Scientist: The target is the RNA polymerase sigma factor 70 region 4 type 2 domain-containing protein from Sphingobium phenoxybenzoativorans.

Target sequence: MSRPPHPALTPERLEQALGSIDPTSARVFHLHAVEGHDYGAISRITGLSMQEVERHLAKALAALARALEDPSS

Starting nanobody sequence: DVQLQASGGGSVQAGGSLRLSCVASQNISLLFRVGWYRQVPGSQRERVALIKLFGIEYAGSVEGRFTISRDNAKNSIYLQMNNLKPEDSAVYYCRATTRGSYWGQGTQVTVSS

The two are predicted to dock like this:
């Protein structure tokens, strides 16, 4: 028996996950994942330190991982 | 640092096929922009194929002949190259955008006419 494929990330699921976090973390994610900037470029664009960029991205990635793997947790 | 190990290059005759593999040192499931690039000496690196968050892009010169894929369980990214041409000869690199512009180790592809 084939099982249904795991749902792909959609713009709606992305918006939902990013809506659950602060705007700065969502902006950092968008700059990285959508616009393709590396961390150094994001630091220059936003004025955040490299360490702050990493923290914001980690927060966004954690929210996205939860939305994709388990919508209730 | 993300370490990327590219392999599968070699010499083939025009019309042949090769499959490149790139194994990452870290879990790639959270890398949302991963791809293959190539470089001929004296030129800048050219993007060949890119898996994005919402889709896949190919360079026009390889569309229909090359296929990029990923297997997150194996921490691997692949490039299937069919109907190879001499102008495809280059060093091929895999890349994931994280801290700065990290490049994977290159693998030489040589296509003889």
């Amino acid at each position: 028996m084939s099982r249904p494929p795991h749902p792909a990330l959609t713009p709606e699921r992305l918006e939902q996950a990013l809506g659950s976090i602060d705007p700065t973390s969502a902006r950092v994610f968008h700059l990285h994942a959508v616009e393709g900037h590396d961390y150094g470029a994001i630091s220059r664009i936003t004025g955040l330190s490299m360490q702050e960029v990493e923290r914001h991205l980690a927060k966004a990635l954690a929210a996205l991982a939860r939305a994709l793997e388990d919508p209730s947790s | 640092d993300v370490q990327l190990q590219a392999s599968g290059g070699g010499s083939v005759q025009a019309g042949g096929s090769l499959r490149l593999s790139c194994v990452a040192s870290q879990n790639i499931s959270l890398l949302f922009r991963v791809g293959w690039y190539r470089q001929v000496p004296g030129s800048q690196r050219e993007r060949v194929a890119l898996i994005k968050l919402f889709g896949i892009e190919y360079a026009g010169s390889v569309e229909g002949r090359f296929t990029i894929s990923r297997d997150n369980a194996k921490n691997s990214i692949y490039l299937q190259m069919n109907n190879l041409k001499p102008e495809d000869s280059a060093v091929y690199y895999c890349r994931a955008t994280t801290r700065g512009s990290y490049w994977g180790q290159g693998t030489q592809v040589t296509v003889s006419s």

Colleague: Every structure and outcome here reflects a computed view of the interface, not a laboratory measurement.

Scientist: How does R99V, in the binder's CDR3 loop, look for binding?

Colleague: Poor; predicted binding deteriorates. A long, positively charged side chain becomes a short, branched hydrophobic one. Neither version has a reliable position on the target, so contacts cannot explain the decline. The starting design remains the parent, the one on which substitutions are made.

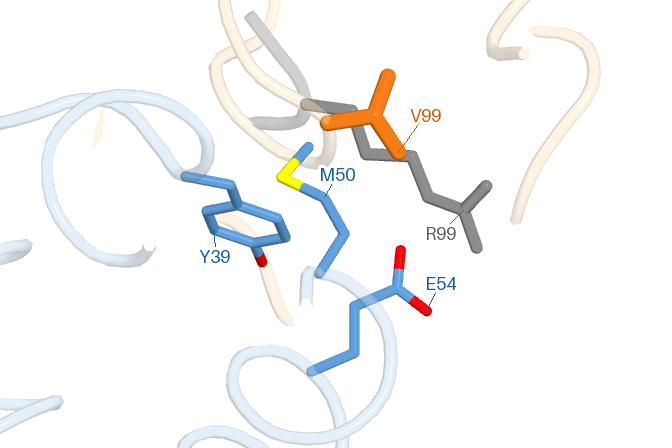
R99V is shown with the old side chain in gray, the new one in orange, and target Tyr39, Met50 and Glu54 in blue. These views use one predicted model apiece and draw its polar contacts as dashes; the text counts only contacts that most of the models share.

Scientist: Suppose R33K is introduced into CDR1. What happens to binding?

Colleague: It is expected to weaken. Lysine keeps the positive charge but gives up arginine's flat guanidinium group. The binding geometry is uncertain before and after, and the substitution is dropped.

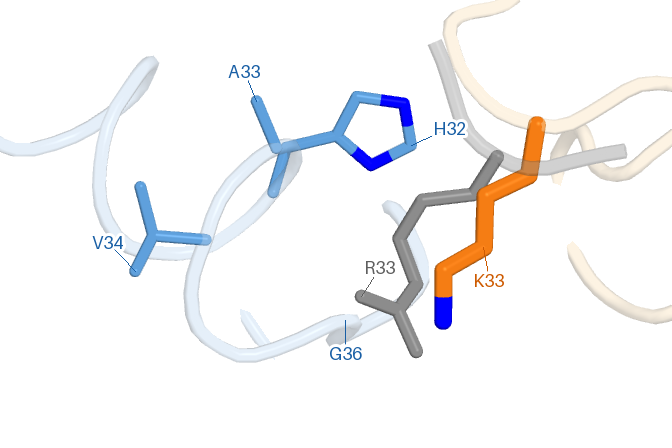
R33K is shown with target His32, Ala33, Val34 and Gly36.

Scientist: Would F54L, in CDR2, bind better or worse than the parent?

Colleague: Worse, by prediction. Leucine is still hydrophobic but lacks the broad aromatic face. Without a dependable pose, I cannot tie that to a lost contact. The binder keeps Phe54.

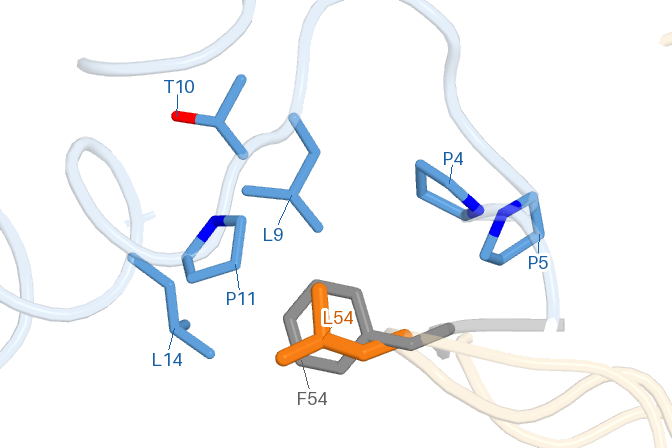
F54L is shown with target Leu9, Thr10, Pro11 and Leu14.

Scientist: How does T98F+S101W look?

Colleague: Unfavorable; modelled binding declines. Two small polar CDR3 residues become bulky aromatics, yet the extra hydrophobic surface brings no well-defined interface. Their effects cannot be separated, and neither is kept.

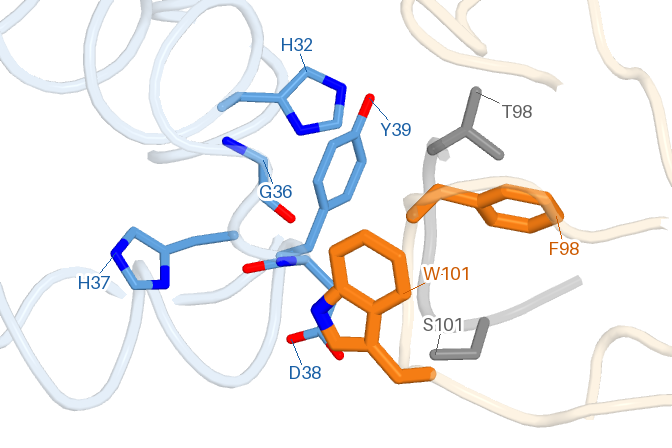
T98F+S101W is shown with target His32, Gly36, His37, Asp38 and Tyr39.

Scientist: What happens if L30A goes into CDR1?

Colleague: Binding is predicted to weaken, so the binder retains Leu30. Alanine trims the side chain to a methyl group, but both designs are too uncertainly placed to say what that removes from the interface.

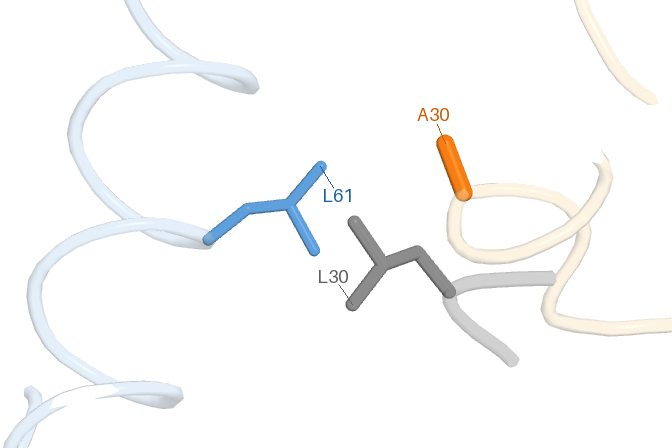
L30A is shown with target Leu61.

Scientist: Would R33M bind better or worse than the parent?

Colleague: Worse, as computed. Methionine keeps a long, flexible side chain in CDR1 while removing the charge. Like lysine, it leaves the docking unresolved, so neutrality alone does not seem to help. The parent stands.

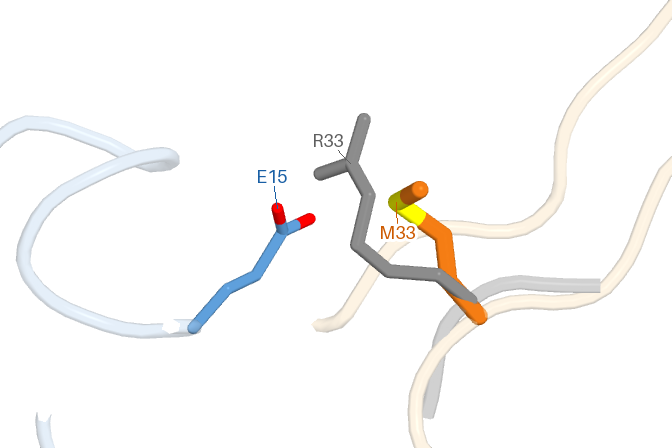
R33M is shown near target Glu15, with the old binder laid onto the new pose.

Scientist: How does T97L, in CDR3, look for binding?

Colleague: Poor; the prediction worsens. Leucine removes threonine's hydroxyl and adds hydrophobic bulk. There are no trustworthy contacts to explain the result, and binder Thr97 stays.

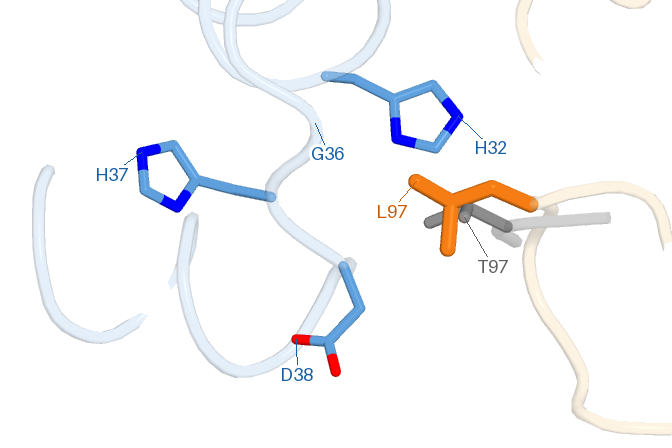
T97L is shown with target His32, Gly36, His37 and Asp38.

Scientist: Suppose the binder takes L53N+R99I. What happens?

Colleague: Expected binding weakens. CDR2 trades a hydrophobic side chain for a polar amide, while CDR3 trades a charge for a branched hydrocarbon. With the placement still uncertain and two changes at once, I cannot assign a cause. Both are dropped.

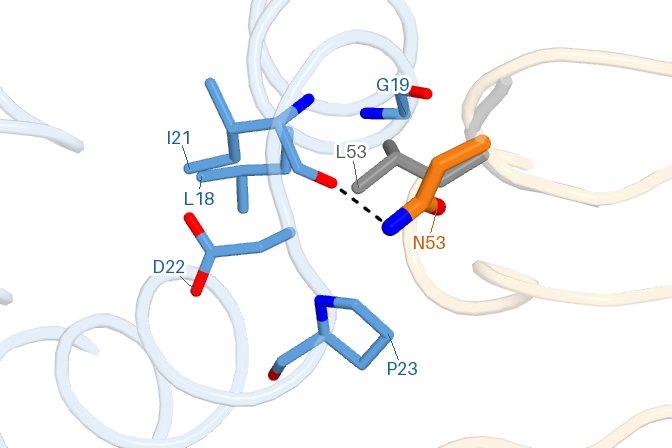
L53N is shown near target Leu18, Gly19, Ile21, Asp22 and Pro23, with the old binder laid onto the new pose.

Scientist: Would R33H bind better or worse than the parent?

Colleague: Better, in the prediction, and it becomes the new parent. Where the arginine version has no settled position, this design has a defined interface. Binder His33 hydrogen-bonds to the backbone of target Ala33 and Val34 and rests against target Gly36.

Glycine has no side chain to keep a neighbor at a distance, so a compact polar ring plausibly suits this stretch of backbone. That could explain why histidine does better than the longer, more flexible arginine, lysine and methionine.

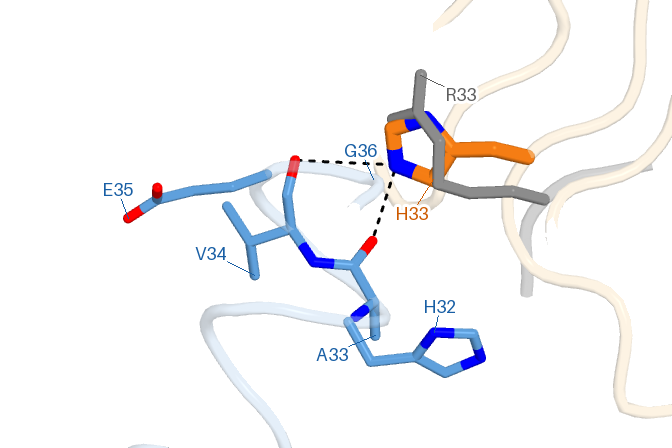
R33H is shown with target His32, Ala33, Val34, Glu35 and Gly36.

Scientist: How does I56F+R99L look on this parent?

Colleague: Very poor; predicted binding falls sharply. In the parent, Ile56 of CDR2 only grazes target Ser2 and Arg3. Binder Arg99 does much more: it lies against target Tyr39, shares a backbone-to-backbone hydrogen bond with it, and forms a salt bridge with target Glu54. The variant loses its defined pose and is set aside. I suspect the arginine's removal, though this pair cannot establish that.

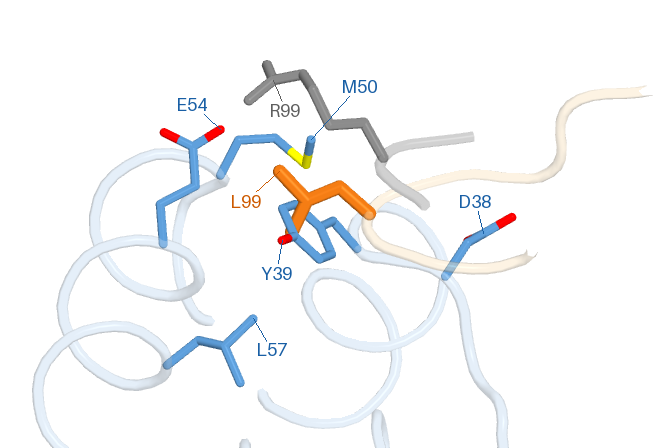
R99L is shown with target Asp38, Tyr39, Met50, Glu54 and Leu57, with the variant laid onto the parent's pose.

Scientist: Suppose F32W is introduced into CDR1. What happens to binding?

Colleague: It is predicted to weaken greatly. Binder Phe32 nestles among target Phe29, His32, Ala33 and Leu61, a largely hydrophobic patch. With tryptophan, no reliable arrangement emerges. The larger double ring may not fit a space that accommodates phenylalanine, which is retained.

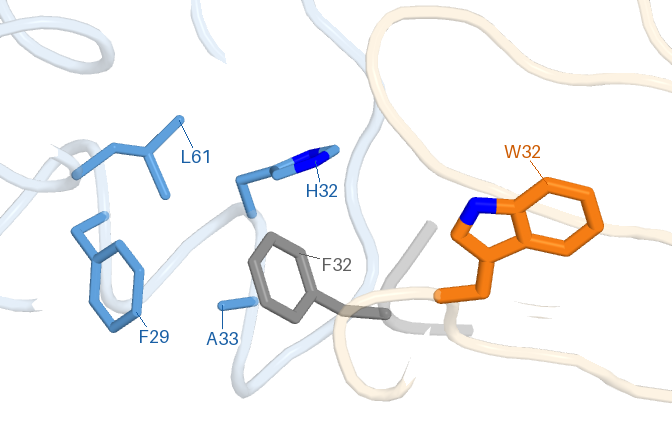
F32W is shown with target Phe29, His32, Ala33 and Leu61.

Scientist: Would R99L alone bind better or worse than the parent?

Colleague: Far worse, as modelled, so it is enough to unsettle the interface without I56F. Leucine could in principle keep the backbone hydrogen bond to target Tyr39, but it cannot form the salt bridge to target Glu54. Arginine's charge and reach probably matter, which also fits the earlier declines in designs with valine or isoleucine here. Binder Arg99 stays.

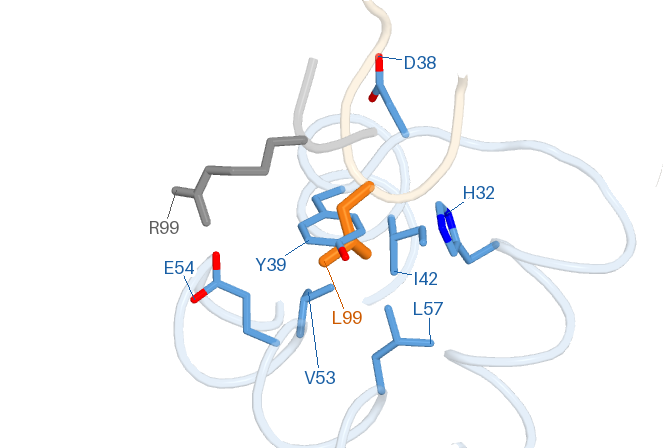
R99L is shown with target Tyr39, Ile42, Val53, Glu54 and Leu57, with the variant laid onto the parent's pose.

Scientist: How does L30K+G55T look?

Colleague: Computed binding deteriorates badly. The parent's Leu30 leans on target Leu61, while its Gly55, in CDR2, makes no consistent contact. The variant has no clear docking position. Lysine may be a poor partner for a hydrophobic neighbor, or threonine may restrict a loop shape that glycine allows. Neither is carried forward.

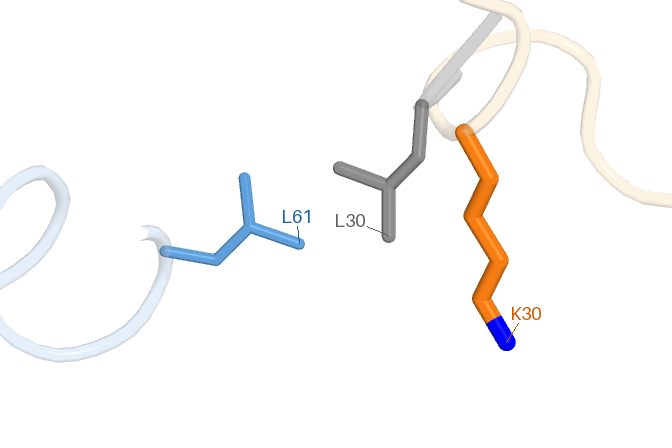
L30K is shown with target Leu61, with the variant laid onto the parent's pose.

Scientist: What happens if CDR1 takes L30V+F32I?

Colleague: Binding is expected to drop steeply. Binder Leu30 and Phe32 both meet target Leu61, and the phenylalanine also reaches target Phe29, His32 and Ala33. Their smaller, beta-branched replacements leave the pose uncertain. This suggests that the patch needs shape and reach as well as hydrophobicity, though either substitution could be responsible. The parent is unchanged.

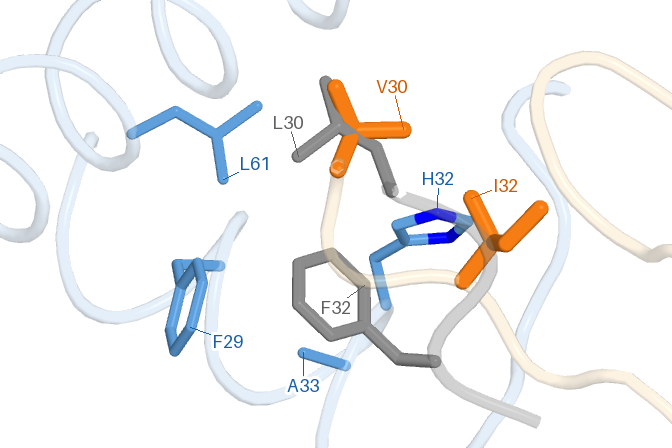
L30V+F32I is shown with target Phe29, His32, Ala33 and Leu61.

Scientist: Would L53Q+Y58T, in CDR2, bind better or worse than the parent?

Colleague: Much worse, by prediction. Binder Leu53 sits against target Leu9 and Ala33, whereas binder Tyr58 has no persistent contact. After the substitutions, the binder can no longer be placed reliably. A polar amide may suit that nonpolar surface poorly, consistent with the earlier design containing L53N, but neither design isolates this position. Both substitutions are discarded.

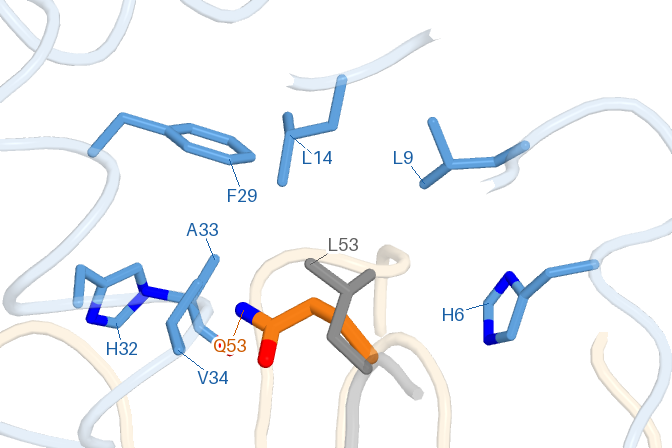
L53Q is shown with target Leu9, Leu14, Phe29 and Ala33, with the variant laid onto the parent's pose.

Scientist: How does T98K, in CDR3, look for binding?

Colleague: Promising: predicted binding improves. Binder Thr98 has a backbone-to-backbone hydrogen bond with target Tyr39. Lys98 preserves it and also lies against that tyrosine, perhaps because its long hydrocarbon stem reaches surface that threonine cannot. Binder Thr97 loses its contact with target His37, but the balance is favorable. The parent now carries R33H+T98K.

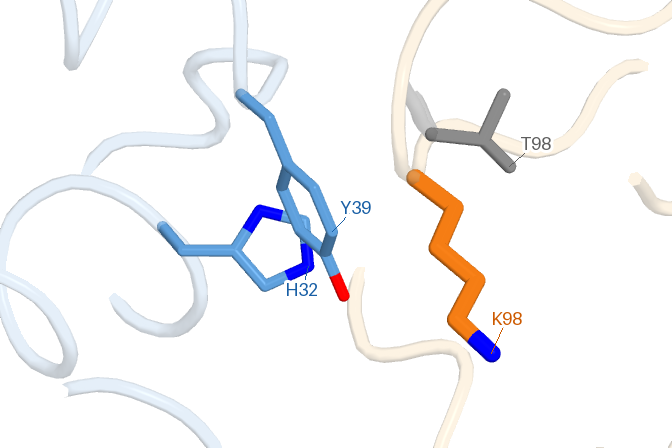
T98K is shown with target His32 and Tyr39.

Scientist: Suppose G100Y+S101N is added to CDR3. What happens?

Colleague: Binding is expected to improve. Binder Gly100 and Ser101 only brush target Asp38. Tyr100 does no more, but Asn101 hydrogen-bonds to it, plausibly because its amide reaches farther than serine's hydroxyl. Binder Arg99 also gains contact with target Met50. The new hydrogen bond is an appealing explanation, but tyrosine could also influence the loop's shape, so neither substitution gets sole credit. Both join the parent.

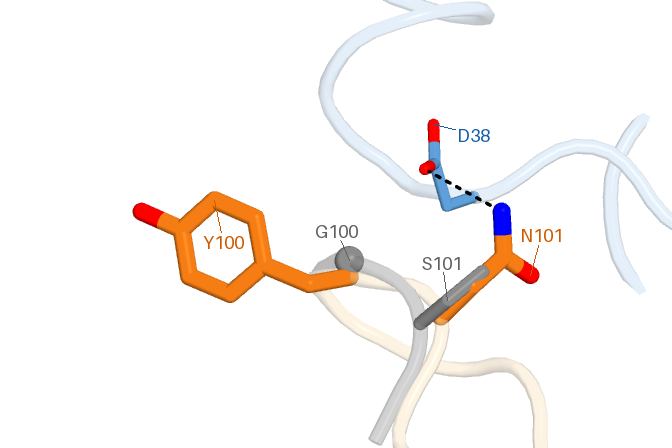
G100Y+S101N is shown with target Asp38.

Scientist: Would V34I, in the binder's CDR1, bind better or worse than this parent?

Colleague: Far worse, as computed. Binder Val34 has no lasting contact with the target, yet the isoleucine version lacks a dependable pose, so contacts do not explain it. The extra bulk might disturb the nanobody's own packing and shift its Phe32 and His33. Valine is kept.

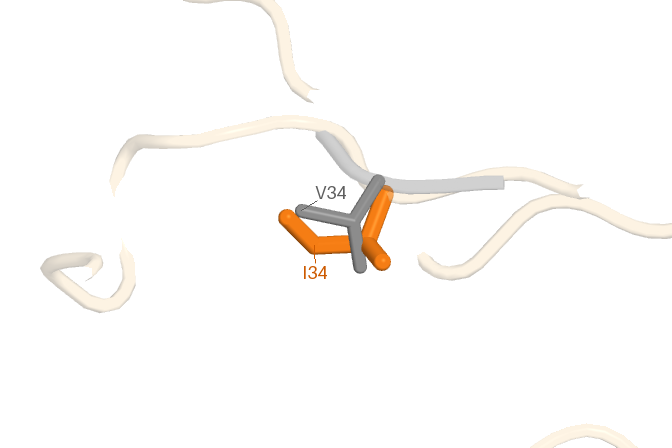
V34I is shown with the variant laid onto the parent's pose and no target residue close enough to draw.

Scientist: Which design is best overall?

Colleague: The one carrying R33H+T98K+G100Y+S101N. Its predicted binding is far better than the starting design's, with moderate confidence in the modelled interface.

Its sequence is: DVQLQASGGGSVQAGGSLRLSCVASQNISLLFHVGWYRQVPGSQRERVALIKLFGIEYAGSVEGRFTISRDNAKNSIYLQMNNLKPEDSAVYYCRATKRYNYWGQGTQVTVSS

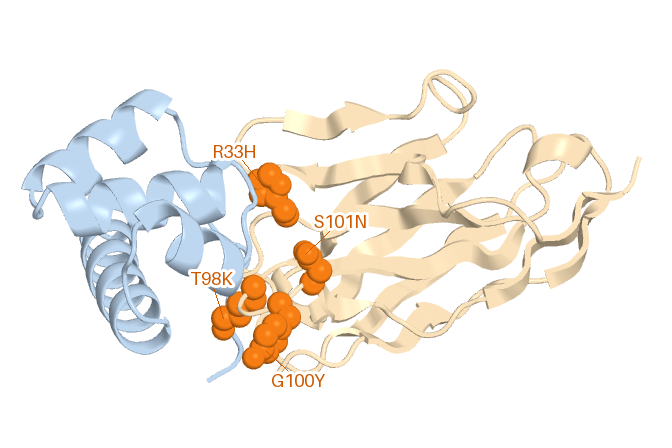
The whole final complex is shown with the target in pale blue, the binder in pale orange, and the side chains that differ from the start as orange spheres.

Scientist: So what does this target want from a binder?

Colleague: The predictions favor well-fitted hydrophobic contacts alongside specific polar ones. With positions numbered sequentially along each chain rather than by an antibody scheme, CDR1 supplies Phe32 for the patch formed by target Phe29, His32, Ala33 and Leu61, with binder Leu30 also covering that leucine. Binder position 33 favors histidine, a compact hydrogen-bonding ring facing the target backbone. CDR2 supplies nonpolar side chains: its Leu53 meets target Leu9 and Ala33, and its Phe54 meets target Leu9, Thr10, Pro11 and Leu14.

In CDR3, the favored residues are Lys98 and Arg99, which both lie against target Tyr39 and bond to its backbone through their own. The arginine also touches target Met50 and pairs with the negative charge of target Glu54. Binder Thr97 rests on target Asp38, and binder Asn101, favored in combination with Tyr100, hydrogen-bonds to it.

The predictions argue against giving the binder a larger ring at 32, a long flexible side chain at 33, or an aliphatic residue at 99. Shortening its Leu30 or replacing its Phe54 or Thr97 with leucine is also disfavored, as are, on paired evidence only, a positive charge at 30 and a polar amide at 53. They also favor leaving binder Val34 alone, since even a conservative substitution at a position without steady target contact can cost much of the predicted binding.